# Editing a helical minibinder against a HEPN domain protein

A tyrosine on the target stood between two helices of the binder, touched by leucines from both and by a phenylalanine. It belonged to a HEPN domain-containing protein from Bacillota, whose binding site was a largely helical, hydrophobic surface edged with charged and polar residues.

Target sequence: MNPQAKEWLDQSEYDLDTAKSLYRTRRYIYAIFMCHLAIEKALKALVVEQTDKAPPKTHNLINLIKLGNAVLTDEQTKFVSRLSLAGVVTRYPGELKQAIDEYPRHVTREYLNRTKEVVKCLKHQIG

Starting 64-residue minibinder: MSEEVREFIERAEELIEKAEESGMDESSAFRAYLGILDEYGESDDEELREAALEGFYRLWILYD

Predicted structure:
């Protein structure tokens, strides 16, 4: 495993732990953003492993999936696409309040669980 | 704007500036930001919630 890829995976787990803590303290929207970062960093680890180059500076999960040739199930891809849309919604200030209301406890728990599985899947592809 | 919200905004802005100037790694920057927010506990103050989310998003853009 490329040492830089390992660093990205370690940061992914760090962000996943942050998401878990936010879920426990009922800060659901922030937990969703940290789920995004956990997957993003696992994808960046895969990009480093595939290319031996620093990954691009981006929060775009779909682009990183392409660059890393990530292999995800249809359900995992659908989930990552939904998670990616959460970030887009918050770029429009008038919709921030609506974004907060869309992530109740049970939705956040689902997102956290699916994030754990995606990160595990990506980690196995790195070796 | 309450004194509590004003204080939070000032601290959030200081962190965002520090993160940009020092090249703070992304994960550390977000944990530091969330650590500041944790000091204000669970608040029913809608103005504080909005300020917190906006500051978080500014930090998000910094690393995009």
């Amino acid at each position: 495993m490329n040492p830089q890829a390992k660093e990205w995976l370690d940061q992914s787990e760090y962000d996943l732990d942050t998401a878990k803590s936010l879920y426990r303290t009922r800060r659901y929207i922030y937990a969703i953003f940290m789920c995004h970062l956990a997957i993003e960093k696992a994808l960046k680890a895969l990009v480093v492993e595939q290319t031996d180059k620093a990954p691009p500076k981006t929060h775009n999960l779909i682009n990183l999936i392409k660059l890393g040739n990530a292999v995800l199930t249809d359900e995992q891809t659908k989930f990552v696409s939904r998670l990616s849309l959460a970030g887009v919604v918050t770029r429009y200030p008038g919709e921030l309040k609506q974004a907060i209301d869309e992530y109740p406890r049970h939705v956040t728990r689902e997102y956290l669980n699916r994030t754990k599985e995606v990160v595990k899947c990506l980690k196995h592809q790195i070796g | 704007m309450s004194e509590e919200v004003r204080e939070f905004i000032e601290r959030a802005e200081e962190l965002i500036e520090k993160a940009e100037e020092s090249g703070m790694d992304e994960s550390s920057a977000f944990r530091a930001y969330l650590g500041i927010l944790d000091e204000y506990g669970e608040s029913d103050d809608e103005e504080l919630r909005e300020a917190a989310l906006e500051g978080f998003y500014r930090l998000w853009i910094l690393y995009d």

The structures and binding changes described here were all predicted, not measured.

That tyrosine was target Y30, and its hydrophobic neighbours included F33, M34 and L37. The binder's second helix stretched from target K41 past Y14 to the loop carrying R27, while its third ran from target L96 and I100 to H59. Each round edited the template, meaning the best binder design up to that point.

## Round 1: D38E

The D38E variant was predicted to underperform the template in binding. Binder D38, on helix 2, had formed a salt bridge with target R27, whereas the glutamate only grazed target L22, T25 and R27. Binder L53 also lost contact with target I29. The charge was unchanged, so the extra methylene probably put the carboxylate out of position. D38 stayed.

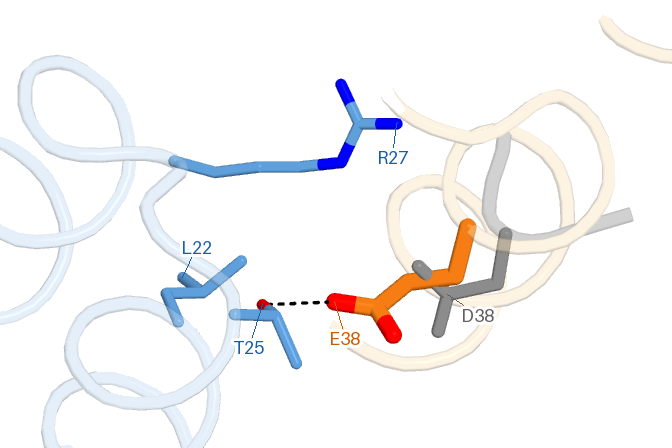
D38E is shown with the old side chain in gray, the new one in orange, and target L22, T25 and R27 in blue. These views use one predicted model apiece and draw its polar contacts as dashes; the description keeps to bonds found in a majority of the models.

## Round 2: E26Q

Benchmarked against the template, E26Q ranked far lower for predicted binding. On helix 2, binder E26 had rested against target L37 and made a salt bridge with target K41, despite the like charge of target E40 nearby. Glutamine kept the leucine contact and hydrogen-bonded to the lysine. Losing the ion pair apparently cost more than relieving the repulsion returned, and the edit was dropped.

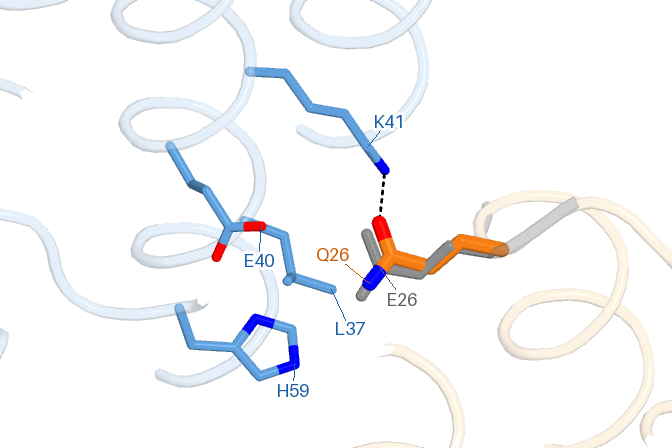
E26Q is shown beside target L37, E40, K41 and H59.

## Round 3: L53P

Grafting L53P onto the template greatly loosened its predicted grip. Binder L53, on helix 3, had nestled among target I29, Y30, L96 and I100, with a backbone hydrogen bond to Y30. The variant could not be reliably placed on the target. Proline lacks the amide hydrogen that a helix uses, so it may have distorted the helix as well as removing hydrophobic bulk. The template stood.

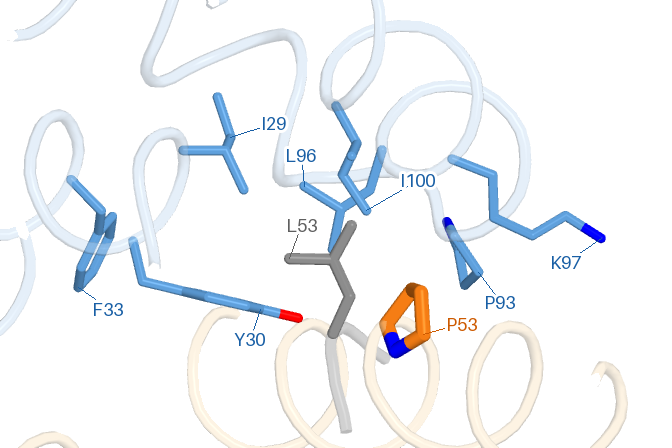
L53P is shown among target I29, Y30, F33, L96 and I100.

## Round 4: R31I

The R31I variant, built from the template, was modelled as a much weaker binder and set aside. Binder R31, on helix 2, had lain along target Y14 and hydrogen-bonded to that tyrosine, its backbone and target T18. The variant's position was uncertain, but a short, branched hydrocarbon could not have supplied those hydrogen bonds.

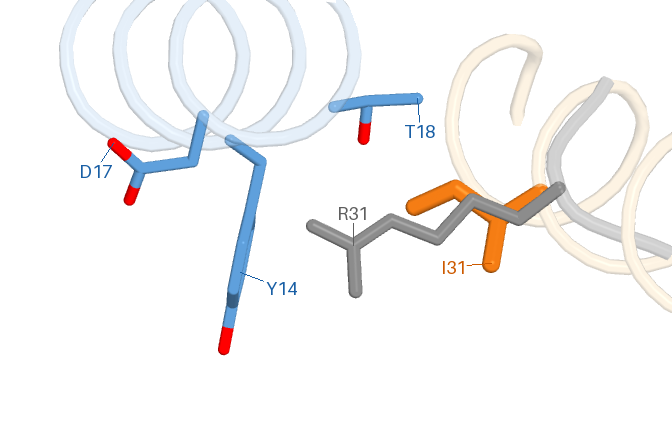
R31I is shown near target Y14, D17 and T18.

## Round 5: E26R

In predicted binding, E26R fell far short of the template and was discarded. No dependable arrangement of the complex emerged. Arginine might in principle have paired with target E40, but it replaced binder E26's salt bridge to target K41 with a like charge. As with glutamine, losing that attraction was the likely problem.

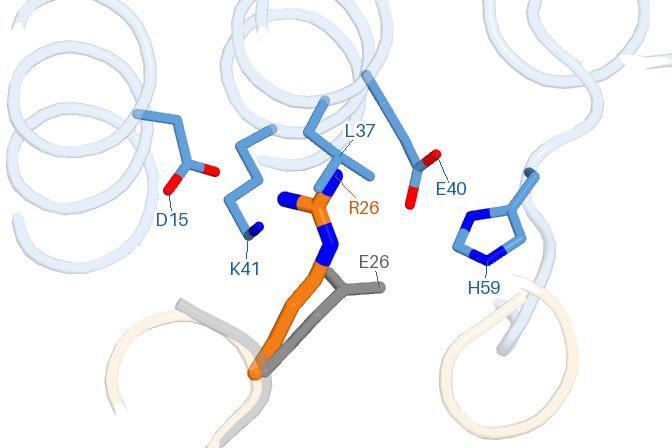
The E26R variant is laid onto the earlier design's pose, near target D15, L37, E40 and K41.

## Round 6: L53Q

Compared with the template, L53Q ranked far lower for computed binding and was not kept. The complex was too uncertain for its contacts to be read. Glutamine, unlike proline, suits a helix, so this result pointed toward the side chain itself: target I29, Y30, L96 and I100 seemed to need a nonpolar partner.

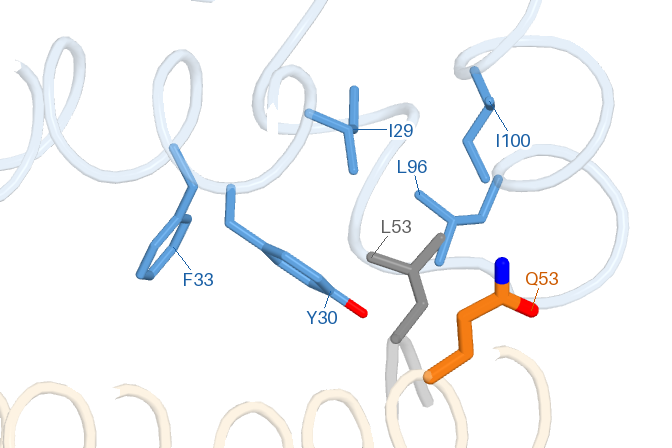
L53Q is shown with target I29, Y30, F33, L96 and I100.

## Round 7: W60F

Introducing W60F sharply loosened the template's modelled grip. Binder W60, on helix 3, had spanned target F33, H36, L37 and H59, with a backbone hydrogen bond to H59. Phenylalanine kept touching target F33 and H59 and reached V89, but lost H36, L37 and the hydrogen bond. Although binder Y57 gained contact with target P93, the smaller ring probably covered too little of this patch. W60 stayed.

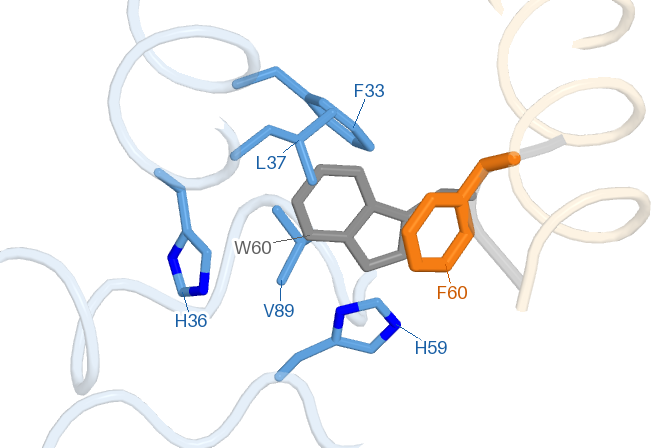
W60F is shown against target F33, H36, L37, H59 and V89.

## Round 8: E42L

Built from the template, the E42L variant was predicted to be a far weaker binder. Binder E42, in the loop after helix 2, had only skimmed target T25, R26 and R27, and leucine settled against R27. Farther away, binder E26 lost contact with target L37, and binder D64 lost its hydrogen bond to the target H59 backbone. The local gain may have shifted the whole binder. The edit was dropped.

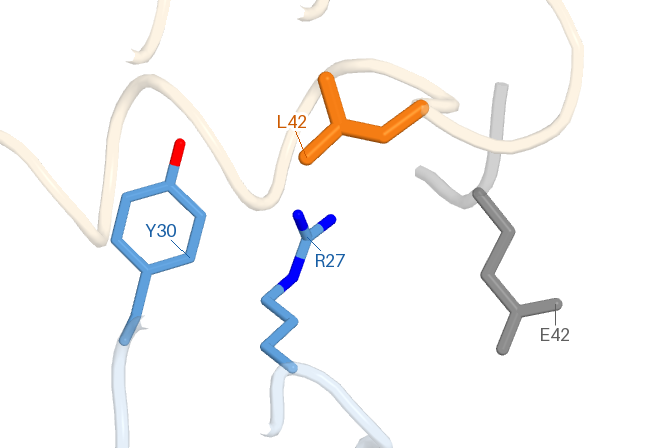
E42L is shown near target R27 and Y30, with the old binder laid onto the new pose.

## Round 9: R31K and R49Q

The variant carrying R31K and R49Q underperformed the template in predicted binding. Lysine still lay against target Y14 but lost arginine's hydrogen bonds to target Y14 and T18. On helix 3, binder R49 had brushed target Y30, and glutamine stayed similarly marginal near target Y30, L96 and I100. Binder L53 also lost contact with target I100. The missing hydrogen bonds were a plausible cause, though this round could not separate the edits. Neither was kept.

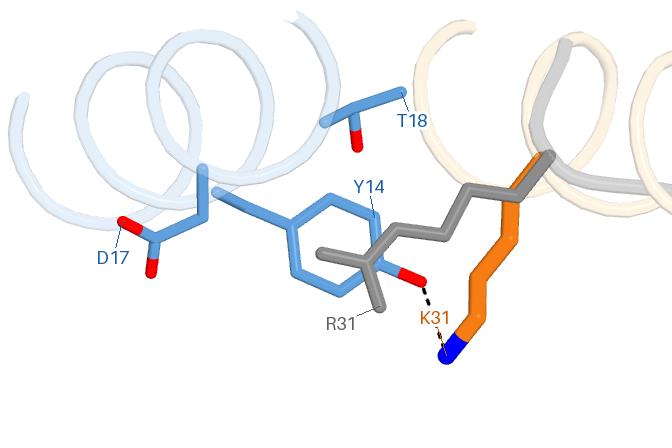
R31K is shown beside target Y14, D17 and T18.

## Round 10: R31L

Set against the template, R31L ranked far lower for predicted binding and yielded no trustworthy placement. Leucine is a better helix former than isoleucine, yet both fared poorly. The likelier explanation was therefore their shared inability to hydrogen-bond with target Y14 and T18. Binder R31 stayed.

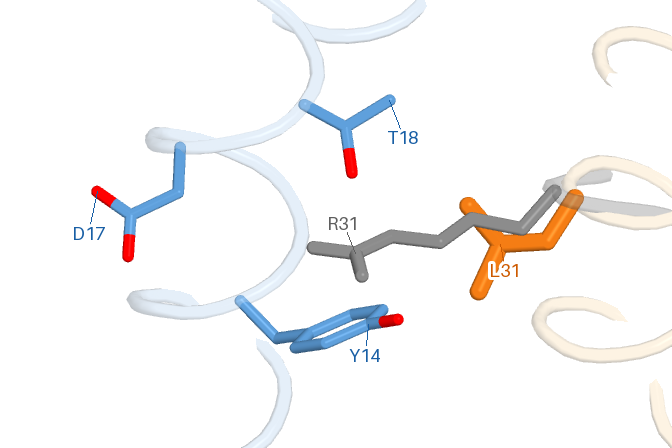
R31L is shown with target Y14, D17 and T18.

## Round 11: L37Y

Grafting L37Y onto the template greatly weakened its computed grip. The binder's own L37, on helix 2, had fitted against target R27 and Y30. Tyrosine may have been too bulky for that space, although the variant's placement was too doubtful to show a clash. The template was unchanged.

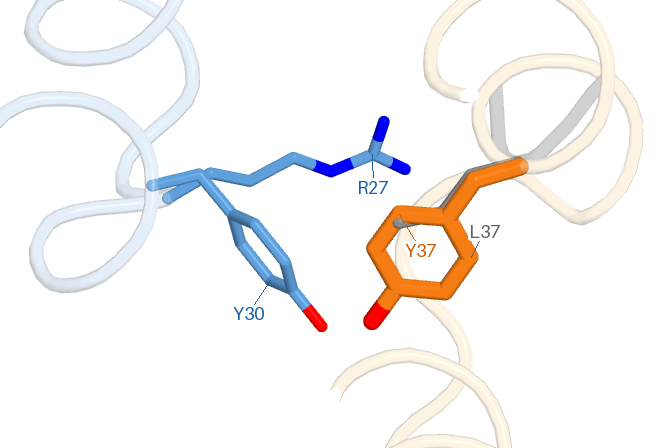
Binder edit L37Y is shown next to target R27 and Y30.

## Round 12: S43L and L53F

The variant with S43L and L53F was built from the template and predicted to be the stronger binder. Binder S43, in the loop, had made no consistent contact, whereas leucine leaned on target R27. Binder F53 kept the packing and backbone hydrogen bond with target Y30 and the contact with L96, while exchanging target I29 and I100 for F33 and T90. Elsewhere, binder L34 reached target M34, and binder S27 lost its hydrogen bond to target K41.

An aromatic ring plausibly suited the aromatic neighbourhood of target Y30 and F33, but neither edit was tested alone, so the credit belonged to the pair. Both were carried forward in the new template.

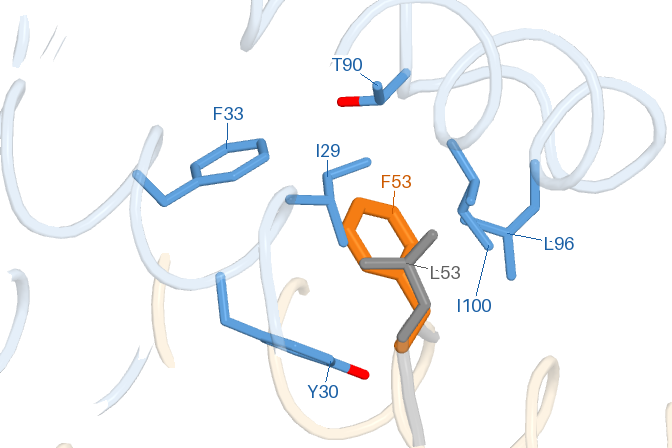
L53F is shown among target I29, Y30, F33, T90, L96 and I100.

## Round 13: E26Q

The E26Q variant was computed to underperform the new template in binding by a wide margin. Glutamine again touched target L37 and reduced the salt bridge with target K41 to a hydrogen bond. Binder S27 regained its bond to that lysine, while binder L34 lost target M34. Neutral hydrogen bonds seemed a poor substitute for the charge, and E26 stayed.

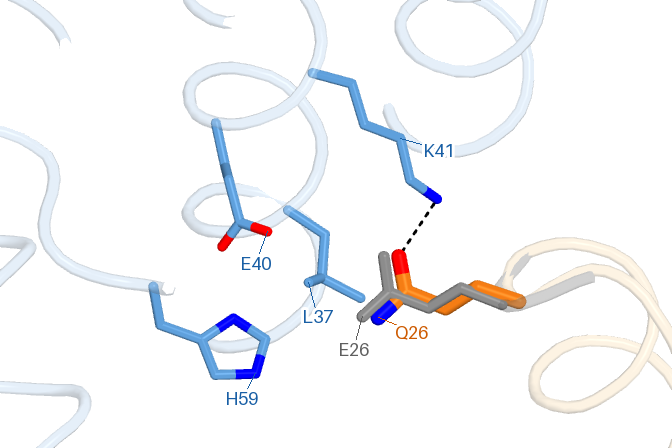
E26Q is shown near target L37, E40, K41 and H59.

## Round 14: E26Q and G41E

Benchmarked against the template, E26Q with G41E ranked far lower for predicted binding. The contact changes of the previous round recurred. In the binder's loop, G41 had made a backbone hydrogen bond with target R27; glutamate scarcely reached that arginine, and binder L43 lost contact with it. Since E26Q alone had caused a large drop, the round said little about G41E. Both were dropped.

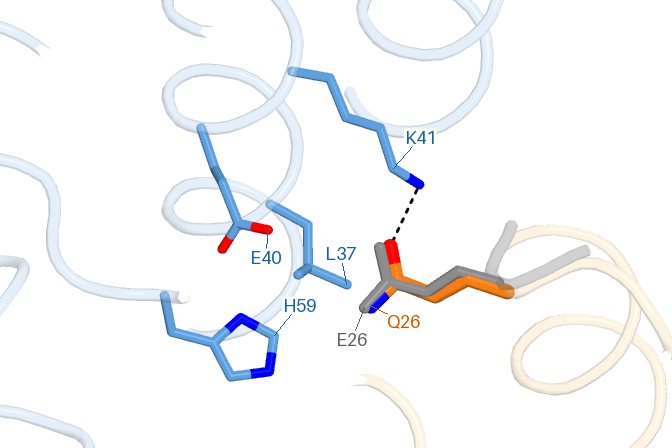
The E26Q edit is shown with target L37, E40, K41 and H59.

## Round 15: D64Q

Placing D64Q on the template severely loosened its predicted grip. Binder D64, the last residue of the chain, had rested on target H59 and hydrogen-bonded to its backbone. The variant had no reliable bound arrangement, leaving it unclear whether aspartate's charge or its shorter reach mattered more. D64 was retained.

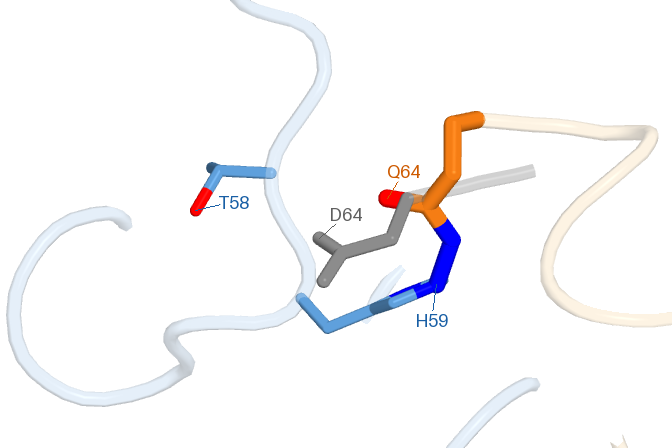
D64Q is shown beside target T58 and H59.

## Round 16: R31K

Made from the template, the R31K variant was modelled as a much weaker binder and discarded. Lysine again touched target Y14 without the hydrogen bonds to target Y14 and T18, and a new backbone hydrogen bond from binder A52 to target Y30 did not compensate. With the edit now isolated, positive charge looked insufficient. The site probably needed arginine's broad guanidinium group, which can donate hydrogen bonds in several directions.

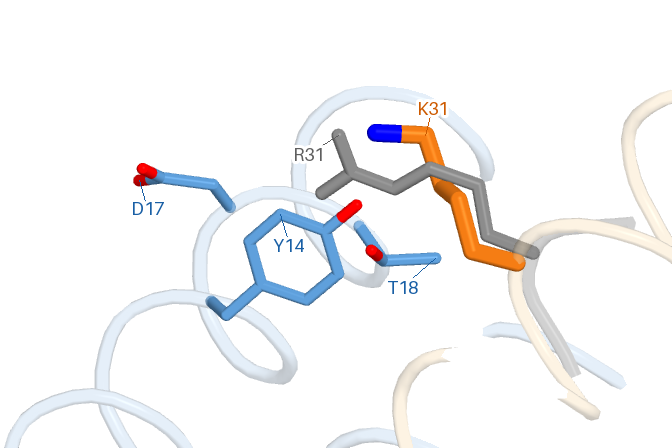
R31K is shown near target Y14, D17 and T18.

## Round 17: L34A

The L34A variant was predicted to outperform the template in binding. Binder L34, on helix 2, had touched target L22, Y30 and M34. Alanine kept only L22, and binder L43 also came away from target R27. These lost contacts did not explain the gain, though a smaller side chain may have eased crowding near target Y30. L34A joined S43L and L53F in the template.

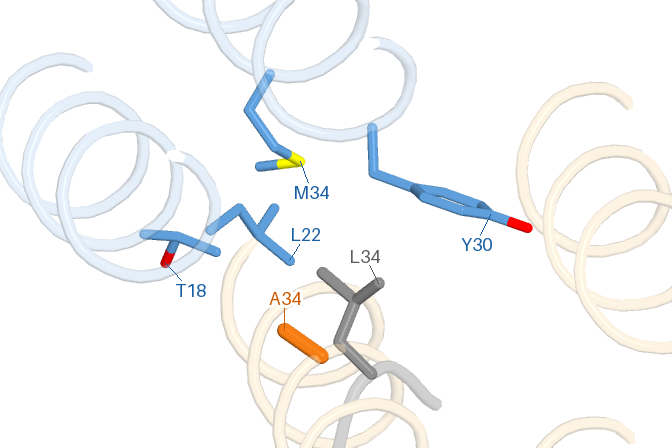
L34A is shown with target T18, L22, Y30 and M34.

## Round 18: S28L and G41E

Compared with the template, S28L with G41E ranked about equally for predicted binding. On helix 2, leucine turned binder S28's glancing contact with target Y14 into real packing. Binder E41 made no lasting contact, giving up glycine's backbone hydrogen bond to target R27, but binder Y40 made one instead. Binder E26 lost contact with target L37. The edits may have been individually neutral or may have cancelled, and neither was adopted.

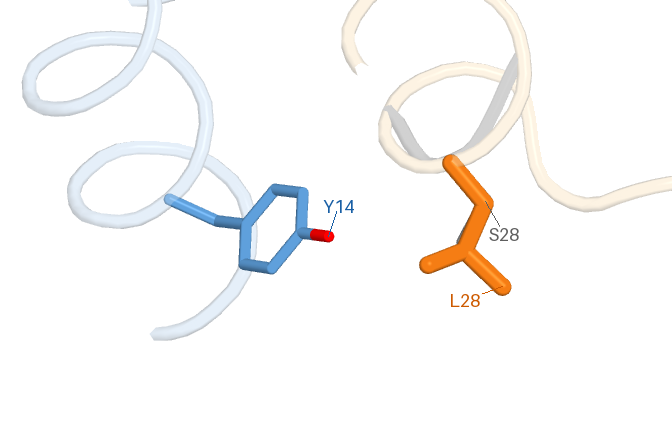
S28L is shown next to target Y14.

## Round 19: F56V and W60Q

Grafting F56V and W60Q onto the template greatly loosened its expected grip, and the variant could not be placed with confidence. On helix 3, binder F56 had lain against target Y30 and F33, while W60 covered target F33, H36, L37 and H59. Removing both rings probably stripped away much of the hydrophobic interface, though each edit's share was unknown. The template stood.

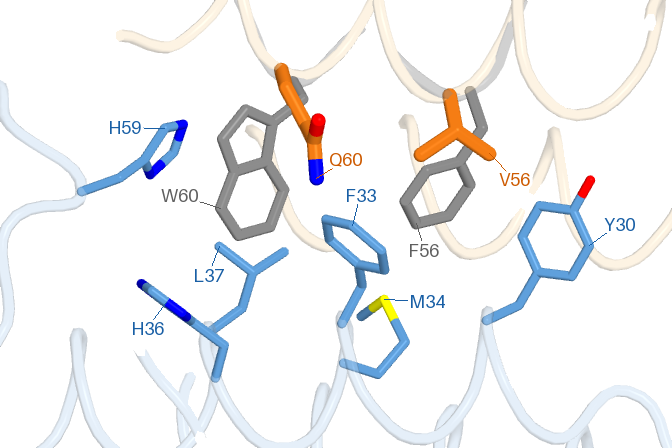
The variant with F56V and W60Q is laid onto the earlier design's pose, among target Y30, F33, M34, H36, L37 and H59.

## The resulting design

The best design overall came from round 17 and carried L34A, S43L and L53F. Its predicted binding was far better than that of the starting design, and its interface was modelled with confidence.

Final sequence: MSEEVREFIERAEELIEKAEESGMDESSAFRAYAGILDEYGELDDEELREAAFEGFYRLWILYD

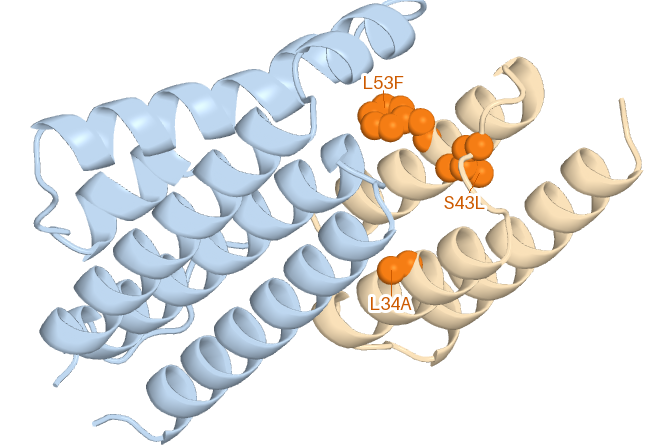
The whole final complex is shown with the target in pale blue, the binder in pale orange, and side chains that differ from the start as orange spheres.

## What this target wanted from a binder

The predictions favored an aromatic face on helix 3, with binder F53 and F56 against target Y30 and F33, and a full-sized tryptophan at 60 reaching target H36, L37 and H59. The evidence for both phenylalanines came from paired edits, and F53 arrived together with L43, which ended without a steady target contact. On helix 2, modest nonpolar side chains were preferred: alanine over leucine at 34, at least with F53 and L43 present, and leucine over tyrosine at 37.

Around that centre, the predictions favored precise polar partners. These were binder E26 for target K41, binder R31 for target Y14 and T18, binder D38 for target R27, and binder D64 for the backbone of target H59.

The changes to avoid were neutralizing or reversing the charge at 26, putting hydrocarbons at 31, placing proline or glutamine at 53, shrinking the ring at 60, and replacing the acids at 42 and 64 with leucine and glutamine respectively. Even the charge-preserving edits R31K and D38E lowered predicted binding, suggesting that this target asked for the reach and hydrogen-bonding geometry of a side chain as well as its charge.